How can an antibody grip a surface where exposed isoleucines lie among lysines and acidic side chains? It must cover the hydrophobic patches while finding partners for the charges it buries. That is the problem posed by this site on a bacterial 3-hydroxyacyl-[acyl-carrier-protein] dehydratase. All structures and binding effects here are computed estimates, untested by experiment.

Target: MITLDIKQIKEIIPQRDPMLFVDEIIVEEPGKRVVGIKYITIKESFFQGHFPGEPIMPGTLIIEAMAQASTFLFYEPEKKFQKLNFYLGIVKDARFLSPVVPECTLKITAEALRLTEESAYVKAKAAIEDKKVCEAELVFVRRKG

Starting antibody Fv: VH: QVQLQHSGGGLEQPGGSLRISCAASGFTVSAHNMSWVRQAPGKGLQWVSTIRGFSGSTHYADSVRGRFTVSRDTSKNMVYLQMNSLRVEDTALYYCVKNLGTSLFWGQGTLVTVSS VL: DIQMTQSPATLSVSPGETVTLSCRASQSVDKYVAWYRHKAGQAPMILVSGYGGRASGAPARFSGSGYGTEFTLTITSLQSEDFAVYYCLQNYDSLWTFGQGTKVEVK

Modelled complex:
């Protein structure tokens, strides 16, 4: 089990604020299962417009958070330096089960159904206090340099 | 509503041991990062340790590494700091905090005094 | 270790004045800085979090700015409860550090 802080995450993935949606990563089982943590505060830029006076995290951004966390299924513990740069190619069977409002901790779990060097098929879910708020299947394709 | 109730502070001799505790209500301790922060008399705030919520991994300031152990009991919703090999410089008001990024929710603190 | 250096160490001012406190990180910590007000006998109170925005529940007279290595806290129209010690905190990595504090006291 490997824990990555935001400094280490930024060394590995290219996303940056305001589109960086993981604060911590736990690689529970390399290539098989990862957990991502996102702290949802009123300070998130998307709450300015979604919705004025009633902050609710957009479902599409929950999917983006799940996607960013899922790329760490490609993390290789033995490498000193690595970059994980992927396109989200398919979102499949997405379900939005409860609204996500500040202030909360969003826990993302991602399990590889299939993983190759170039792509992954992933079952992902997001939860708050163990209550599922979103689930989807995701397909990633590695970006070429 | 989030509450953090401290217990276990007191007086110890140098080289002694003490465990301080933090009872949490309004949230589940295993779902959040929990930290200890201390303030020695006449000094500033000093981070002591963190236990990560989901992984349970622990981190320590250099000044306490090897002497202090942070732990939790998720069935009782408690966080603990076991302090061994106490030194006079460990004398401080110890705060238990719940983390939400850089936003910390603080308890009232418990005083630990280490003196001969 | 990431060091956080606050200035000034002490600031003597009158009620109603506007003050600016500074915090400098030894390396980039991006947005991962928060400011706390600490009055004797009370737990610290968060004022500014993240990109220098005012924290929920903090009085409107507090504002923050900064990214990377340089951060400021501005207090407009100082009130009696604002004579206290102020700390910046980074948690960009797993080894948190507070600044040494700035004491704001009555002139």
């Amino acid at each position: 089990m490997i824990t990555l802080d935001i400094k280490q995450i930024k060394e590995i993935i290219p996303q940056r604020d305001p589109m960086l949606f993981v604060d911590e990563i736990i690689v529970e089982e390399p290539g098989k299962r990862v957990v991502g943590i996102k702290y949802i505060t009123i300070k998130e830029s998307f709450f300015q417009g979604h919705f004025p006076g009633e902050p609710i995290m957009p479902g599409t951004l929950i999917i983006e958070a799940m996607a960013q966390a899922s790329t760490f299924l490609f993390y290789e513990p033995e490498k000193k330096f690595q970059k994980l740069n992927f396109y989200l190619g398919i979102v499949k069977d997405a379900r939005f089960l409860s609204p996500v409002v500040p202030e909360c901790t969003l826990k993302i779990t991602a399990e590889a159904l299939r993983l190759t060097e170039e792509s992954a098929y992933v079952k992902a879910k997001a939860a708050i206090e163990d209550k599922k708020v979103c689930e989807a299947e995701l397909v990633f394709v590695r970006r070429k340099g | 509503q989030v509450q953090l109730q401290h217990s276990g502070g007191g007086l110890e001799q140098p080289g002694g041991s003490l465990r301080i505790s933090c009872a949490a209500s309004g949230f589940t301790v295993s779902a959040h990062n929990m930290s200890w922060v201390r303030q020695a008399p006449g000094k500033g705030l000093q981070w002591v340790s963190t236990i990560r919520g989901f992984s349970g991994s622990t981190h320590y300031a250099d000044s306490v590494r090897g002497r202090f152990t942070v732990s939790r009991d998720t069935s009782k919703n408690m966080v603990y700091l076991q302090m061994n090999s106490l030194r006079v410089e460990d004398t401080a008001l110890y705060y238990c905090v719940k983390n939400l990024g850089t936003s910390l929710f603080w308890g009232q603190g418990t005083l630990v005094t280490v003196s001969s | 270790d990431i060091q956080m250096t606050q200035s000034p160490a002490t600031l003597s001012v009158s009620p109603g004045e506007t003050v600016t406190l500074s915090c400098r990180a030894s390396q980039s910590v991006d947005k991962y800085v928060a400011w706390y007000r600490h009055k004797a006998g009370q737990a610290p109170m968060i004022l500014v979090s993240g990109y220098g925005g005012r924290a929920s529940g903090a009085p409107a007279r507090f504002s923050g700015s900064g990214y990377g290595t340089e951060f400021t806290l501005t207090i407009t129209s100082l009130q009696s409860e604002d004579f206290a010690v102020y700390y910046c905190l980074q948690n960009y990595d797993s080894l948190w550090t507070f600044g040494q504090g700035t004491k704001v006291e009555v002139k």

Numbering is sequential along each chain. H: and L: mark the antibody's heavy and light chains, and unprefixed residues are the target's. Each design modifies the reference, the best design so far, beginning with this Fv.

Q: L:Arg54Tyr + L:Tyr92Glu replaces a residue with a backbone hydrogen bond to Lys43 and a ring lying against Ile6 and Lys7. Is the predicted binding stronger, weaker or unchanged?

A: Much weaker, with no reliable docking arrangement. Glutamate probably covers Ile6 poorly, though either substitution could be responsible.

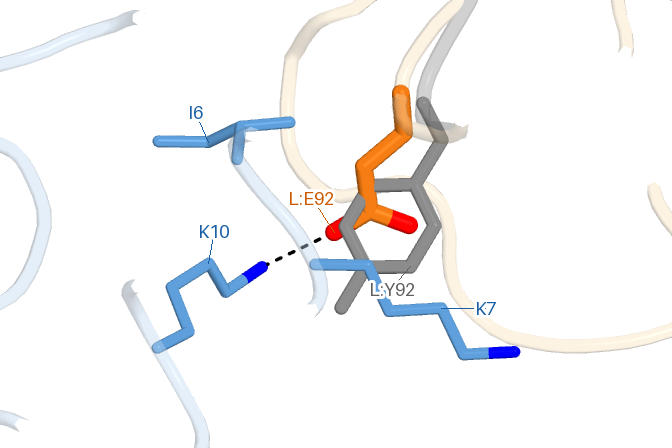
L:Tyr92Glu beside Ile6, Lys7 and Lys10, with old side chains gray, new ones orange and target residues blue. The close-ups each come from a single predicted structure, whose polar contacts are dashed; the discussion ignores those that don't recur across predictions.

Q: L:Gly53Ser + L:Tyr92Trp alters a glycine grazing Lys43 and enlarges that same ring. Would this mature affinity?

A: No, predicted affinity erodes sharply, and placement becomes uncertain. Tryptophan may fit poorly, or serine may disturb CDR-L2.

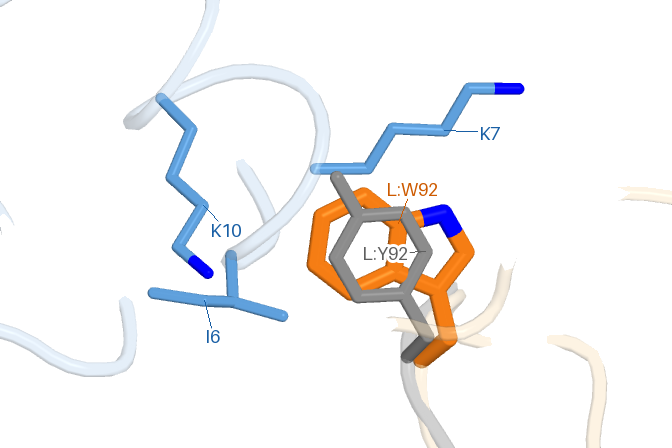
L:Tyr92Trp beside Ile6, Lys7 and Lys10.

Q: L:Tyr32Phe + L:Ser56Gln + L:Tyr92Trp changes both rings touching Ile6, plus a serine without steady contact. Keep or toss?

A: Toss; modelled binding is far worse, with no dependable pose. The recurring tryptophan is a suspect, but is never tested alone.

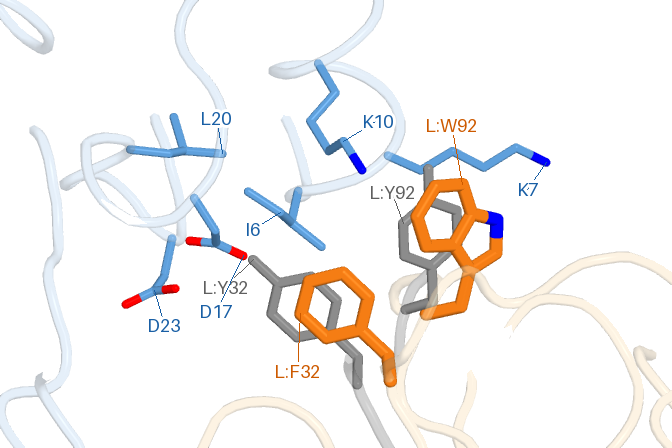
L:Tyr92Trp + L:Tyr32Phe overlaid on the reference pose, near Ile6, Lys7, Lys10 and Asp17.

Q: L:Asp30Ser + L:Tyr92Phe removes the aspartate paired with Lys10 and the hydroxyl from the ring on Ile6 and Lys7. Is this likely to hurt?

A: Yes, it likely hurts badly, and the model finds no convincing fit. Either the salt bridge or the hydroxyl may matter.

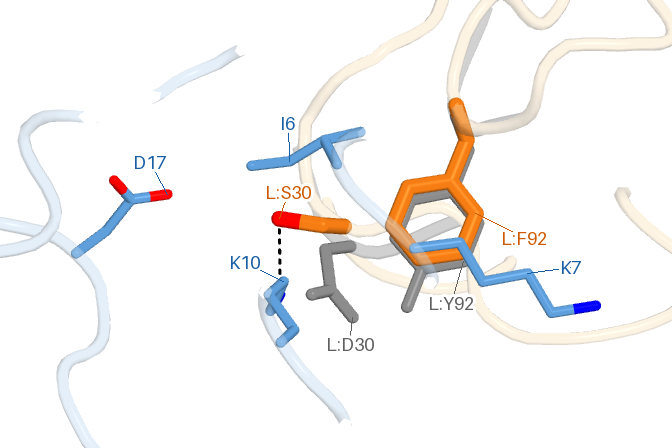
L:Tyr92Phe + L:Asp30Ser near Ile6, Lys7, Lys10 and Asp17.

Q: H:Ala31Met + H:Gly101Ile + L:Gly53Pro enlarges residues that only brush the target: the first at Thr105 and Glu129, the second at Tyr39, the third at Lys43. Say whether predicted binding rises.

A: It doesn't; it falls steeply, leaving the pose unresolved. Added bulk or stiffer loops could be the cause.

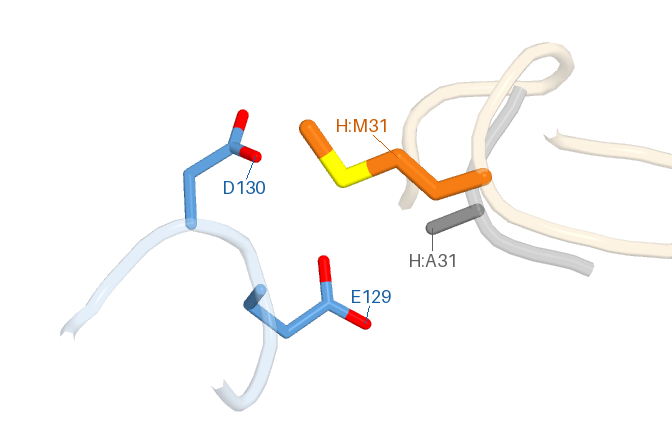
H:Ala31Met near Glu129 and Asp130.

Q: H:Phe54Tyr + H:Leu100Arg + L:Gly53Asp changes a ring on Ile37, Thr105 and Lys107, a leucine against Tyr39, Thr41 and Glu103, and the glycine by Lys43. Is a colleague right to expect poorer binding?

A: No, predicted binding is stronger, and this becomes the reference. H:Arg100 still rests on Tyr39, but adds a salt bridge to Glu103 and hydrogen bonds to Thr105 and the backbones of Ile40 and Cys104. H:Tyr54 covers Ile37 and Lys107, and L:Asp53 meets Lys43. Elsewhere, H:Ser57 hydrogen-bonds to Thr3, and L:Tyr92 to Lys7 through their backbones. Arginine's long stem and charged tip plausibly suit this mixed patch, though the substitutions share the credit.

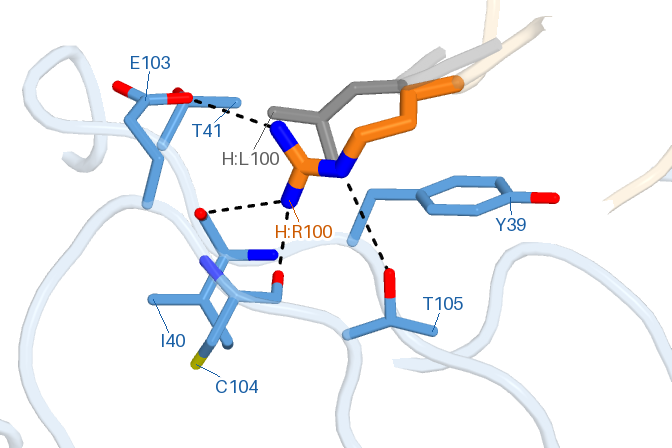
H:Leu100Arg among Tyr39, Ile40, Glu103, Cys104 and Thr105.

Q: H:Arg52Tyr + H:Ser57Ala + L:Gly52Ser replaces an arginine touching Thr3 and salt-bridged to Glu24, the serine bonded to Thr3, and a noncontacting glycine. Stronger, weaker or unchanged?

A: Weaker, by prediction. H:Tyr52 touches both partners but forms no salt bridge, H:Ala57 merely grazes Thr3, and L:Ser52 makes no contact. L:Tyr51's packing on Asp17 and a bond from L:Ser94 to Asp5 also disappear. Losing Glu24's counter-charge is a likely cost.

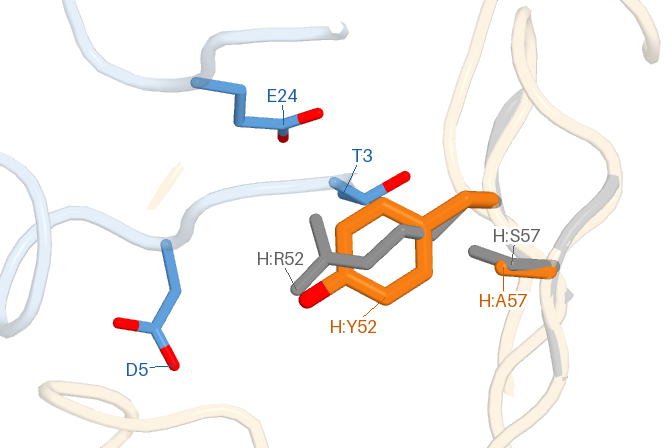
H:Arg52Tyr + H:Ser57Ala near Thr3, Asp5 and Glu24.

Q: H:Arg100Leu + H:Leu104Phe + L:Asp53Thr changes the arginine networked around Glu103, a leucine clear of the target, and the aspartate against Lys43. Is this affinity-maturing?

A: No, computed affinity erodes greatly. H:Leu100 touches Tyr39 and Glu103 without polar bonds, H:Phe104 makes no contact, and L:Thr53 still meets Lys43. The bonds from H:Ser57 to Thr3 and L:Tyr92 to Lys7 vanish too. This supports a role for the arginine without isolating it.

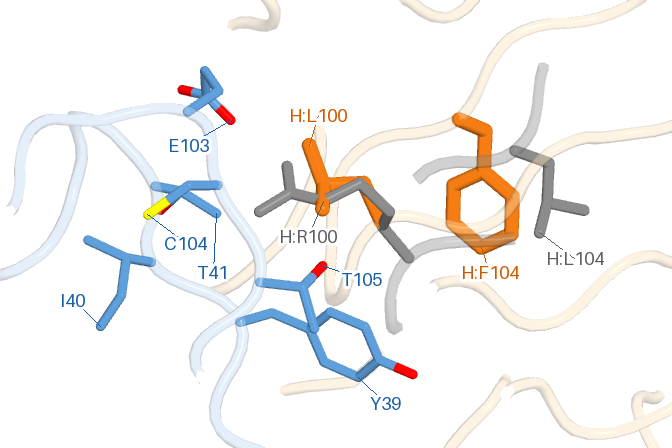
H:Arg100Leu + H:Leu104Phe, with Tyr39, Glu103 and Thr105 among the target residues.

Q: H:Tyr54Gly + L:Tyr32Val + L:Asp53Arg removes the ring on Ile37 and Lys107, removes a ring on Ile6, and reverses the charge beside Lys43. Keep or toss?

A: Toss; predicted binding worsens greatly, and no trustworthy complex emerges. Uncovered isoleucines and repulsion from Lys43 could each contribute.

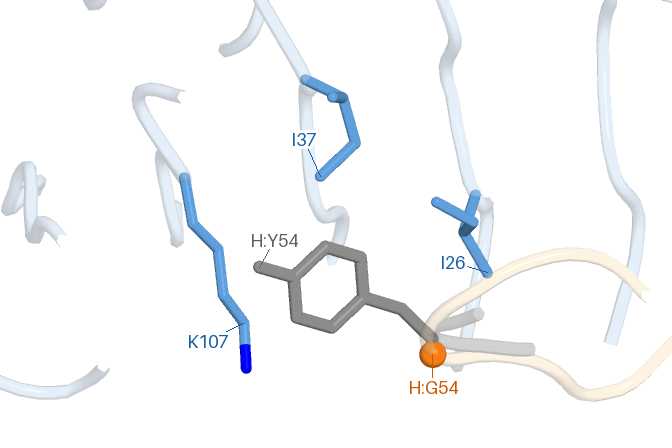
H:Tyr54Gly overlaid on the reference pose, near Ile26, Ile37 and Lys107.

Q: H:Thr28Ser + H:Ala31Thr changes two CDR-H1 residues that now lack steady target contact. Is the interaction likely to suffer?

A: No, it is predicted to improve, and this becomes the reference. Neither new residue engages the target, and L:Lys31 stops packing against Asp17, so the contacts do not explain the gain.

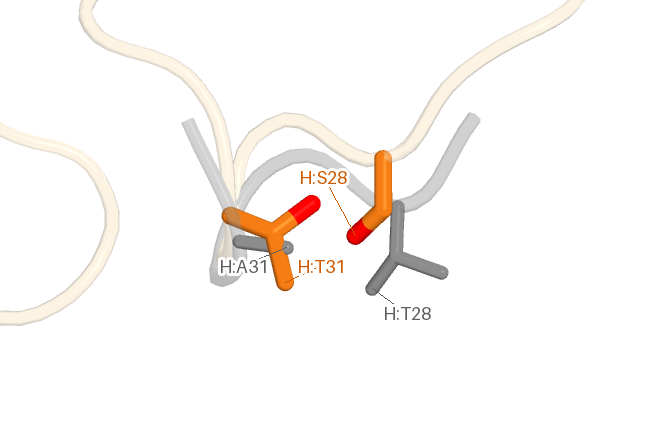
H:Thr28Ser + H:Ala31Thr, with no target residue close enough to draw.

Q: L:Tyr51Trp + L:Asp53Glu + L:Asp93Ser changes a tyrosine hydrogen-bonded to Asp17 and aspartates against Lys43 and Lys7, respectively. Does modelled binding rise?

A: It doesn't; it drops heavily, even though L:Glu53 gains a salt bridge to Lys43. L:Trp51 packs on Asp17 without the hydrogen bond, and L:Ser93 only skims Asp5 and Lys7. Trading a hydroxyl for a bulky ring beside a carboxylate may be costly.

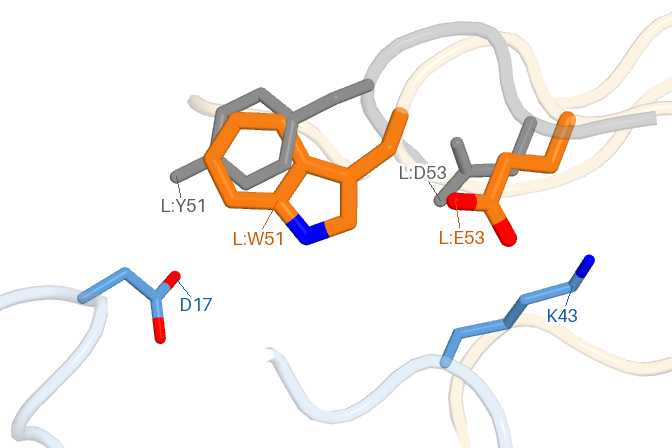
L:Tyr51Trp + L:Asp53Glu near Asp17 and Lys43.

Q: H:His32Asn + H:Ser57Ala changes a histidine now without steady contact and the serine bonded to Thr3. A colleague expects poorer binding. Is that so?

A: No, predicted binding strengthens, giving a new reference. H:Asn32 makes no contact, and H:Ala57 only brushes Thr3. H:Arg100's bond to Thr105 firms up, while H:Ser55's bond to Thr3 and L:Tyr92's contact with Lys10 lapse. The gain has no clear explanation, but hydrogen bonds to Thr3 appear dispensable, pointing to H:Arg52Tyr as the likelier culprit earlier.

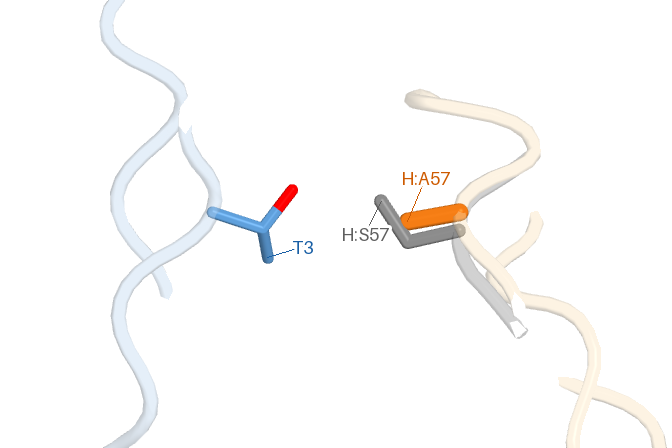
H:Ser57Ala beside Thr3.

Q: H:Arg100Lys + L:Tyr32Phe + L:Arg54Asn changes the arginine paired with Glu103, a ring on Ile6, and an arginine now just grazing Lys43. Stronger, weaker or unchanged?

A: Weaker in the model. L:Phe32 keeps the Ile6 contact, and L:Asn54 loses touch. H:Lys100 lies against Tyr39 and Thr105 but makes none of the polar bonds. Positive charge alone seems insufficient, perhaps because arginine's guanidinium can reach several partners at once.

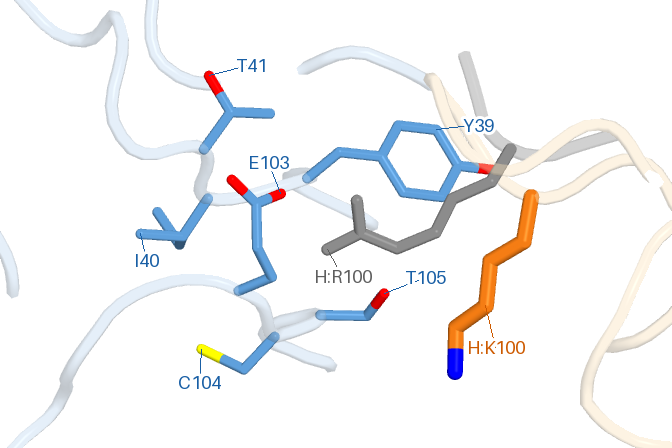
H:Arg100Lys among Tyr39, Ile40, Glu103, Cys104 and Thr105.

Q: H:Asn99Gln + H:Leu104Thr + L:Asp93Ser changes two noncontacting CDR-H3 residues and the aspartate against Lys7. Would this mature affinity?

A: Yes, predicted affinity improves, and all three are carried forward. The new heavy-chain residues stay off the target, while L:Ser93 skims Asp5 and Lys7. L:Tyr92 regains Lys10, and H:Asn33 loses its bond to Tyr39. These shifts do not clearly explain the gain, but L:Ser93 is tolerated here, so its earlier companions, L:Tyr51Trp + L:Asp53Glu, look more suspect.

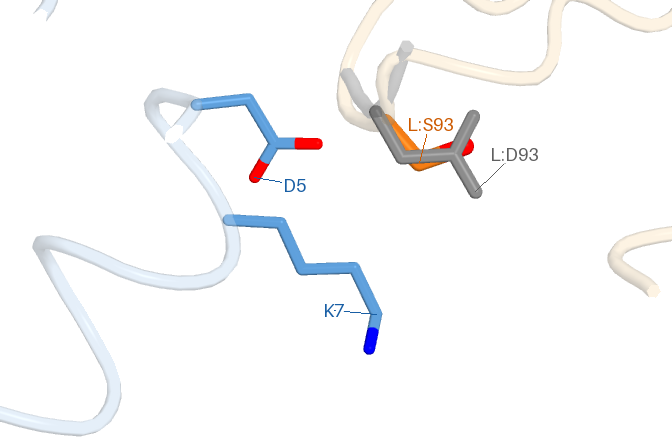
L:Asp93Ser beside Asp5 and Lys7.

This last design is the best overall, with a confidently modelled interface and far stronger predicted binding than the start.

Final Fv: VH: QVQLQHSGGGLEQPGGSLRISCAASGFSVSTNNMSWVRQAPGKGLQWVSTIRGYSGATHYADSVRGRFTVSRDTSKNMVYLQMNSLRVEDTALYYCVKQRGTSTFWGQGTLVTVSS VL: DIQMTQSPATLSVSPGETVTLSCRASQSVDKYVAWYRHKAGQAPMILVSGYGDRASGAPARFSGSGYGTEFTLTITSLQSEDFAVYYCLQNYSSLWTFGQGTKVEVK

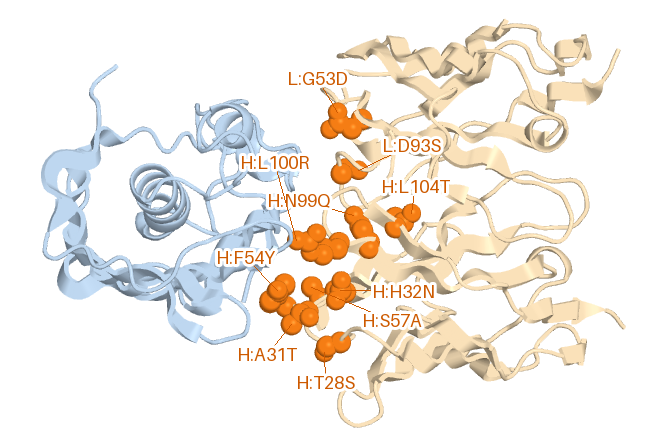
The final complex, with the target pale blue, the antibody pale orange and side chains differing from the start as orange spheres.

The predictions favor aromatic cover for the isoleucines and matched partners for nearby charges. On the heavy chain, that means H:Arg100 reaching Glu103, Thr105 and the neighboring backbone, H:Arg52 and H:Asn33 engaging Glu24, and a ring at H:54 over Ile37 and Lys107. On the light chain, L:Tyr92 and L:Tyr32 cover Ile6, L:Asp30 pairs with Lys10, L:Lys31 pairs with Asp17, L:Ser94 bonds to Asp5, and L:Asp53 rests against Lys43. Small side chains suffice at H:57 and L:93.

Although every design combines substitutions, the predictions argue against replacing either heavy-chain arginine or L:Tyr92, stripping rings from the isoleucines, enlarging L:Tyr51, or crowding tight loop positions. They also caution that one added salt bridge need not improve the whole interface.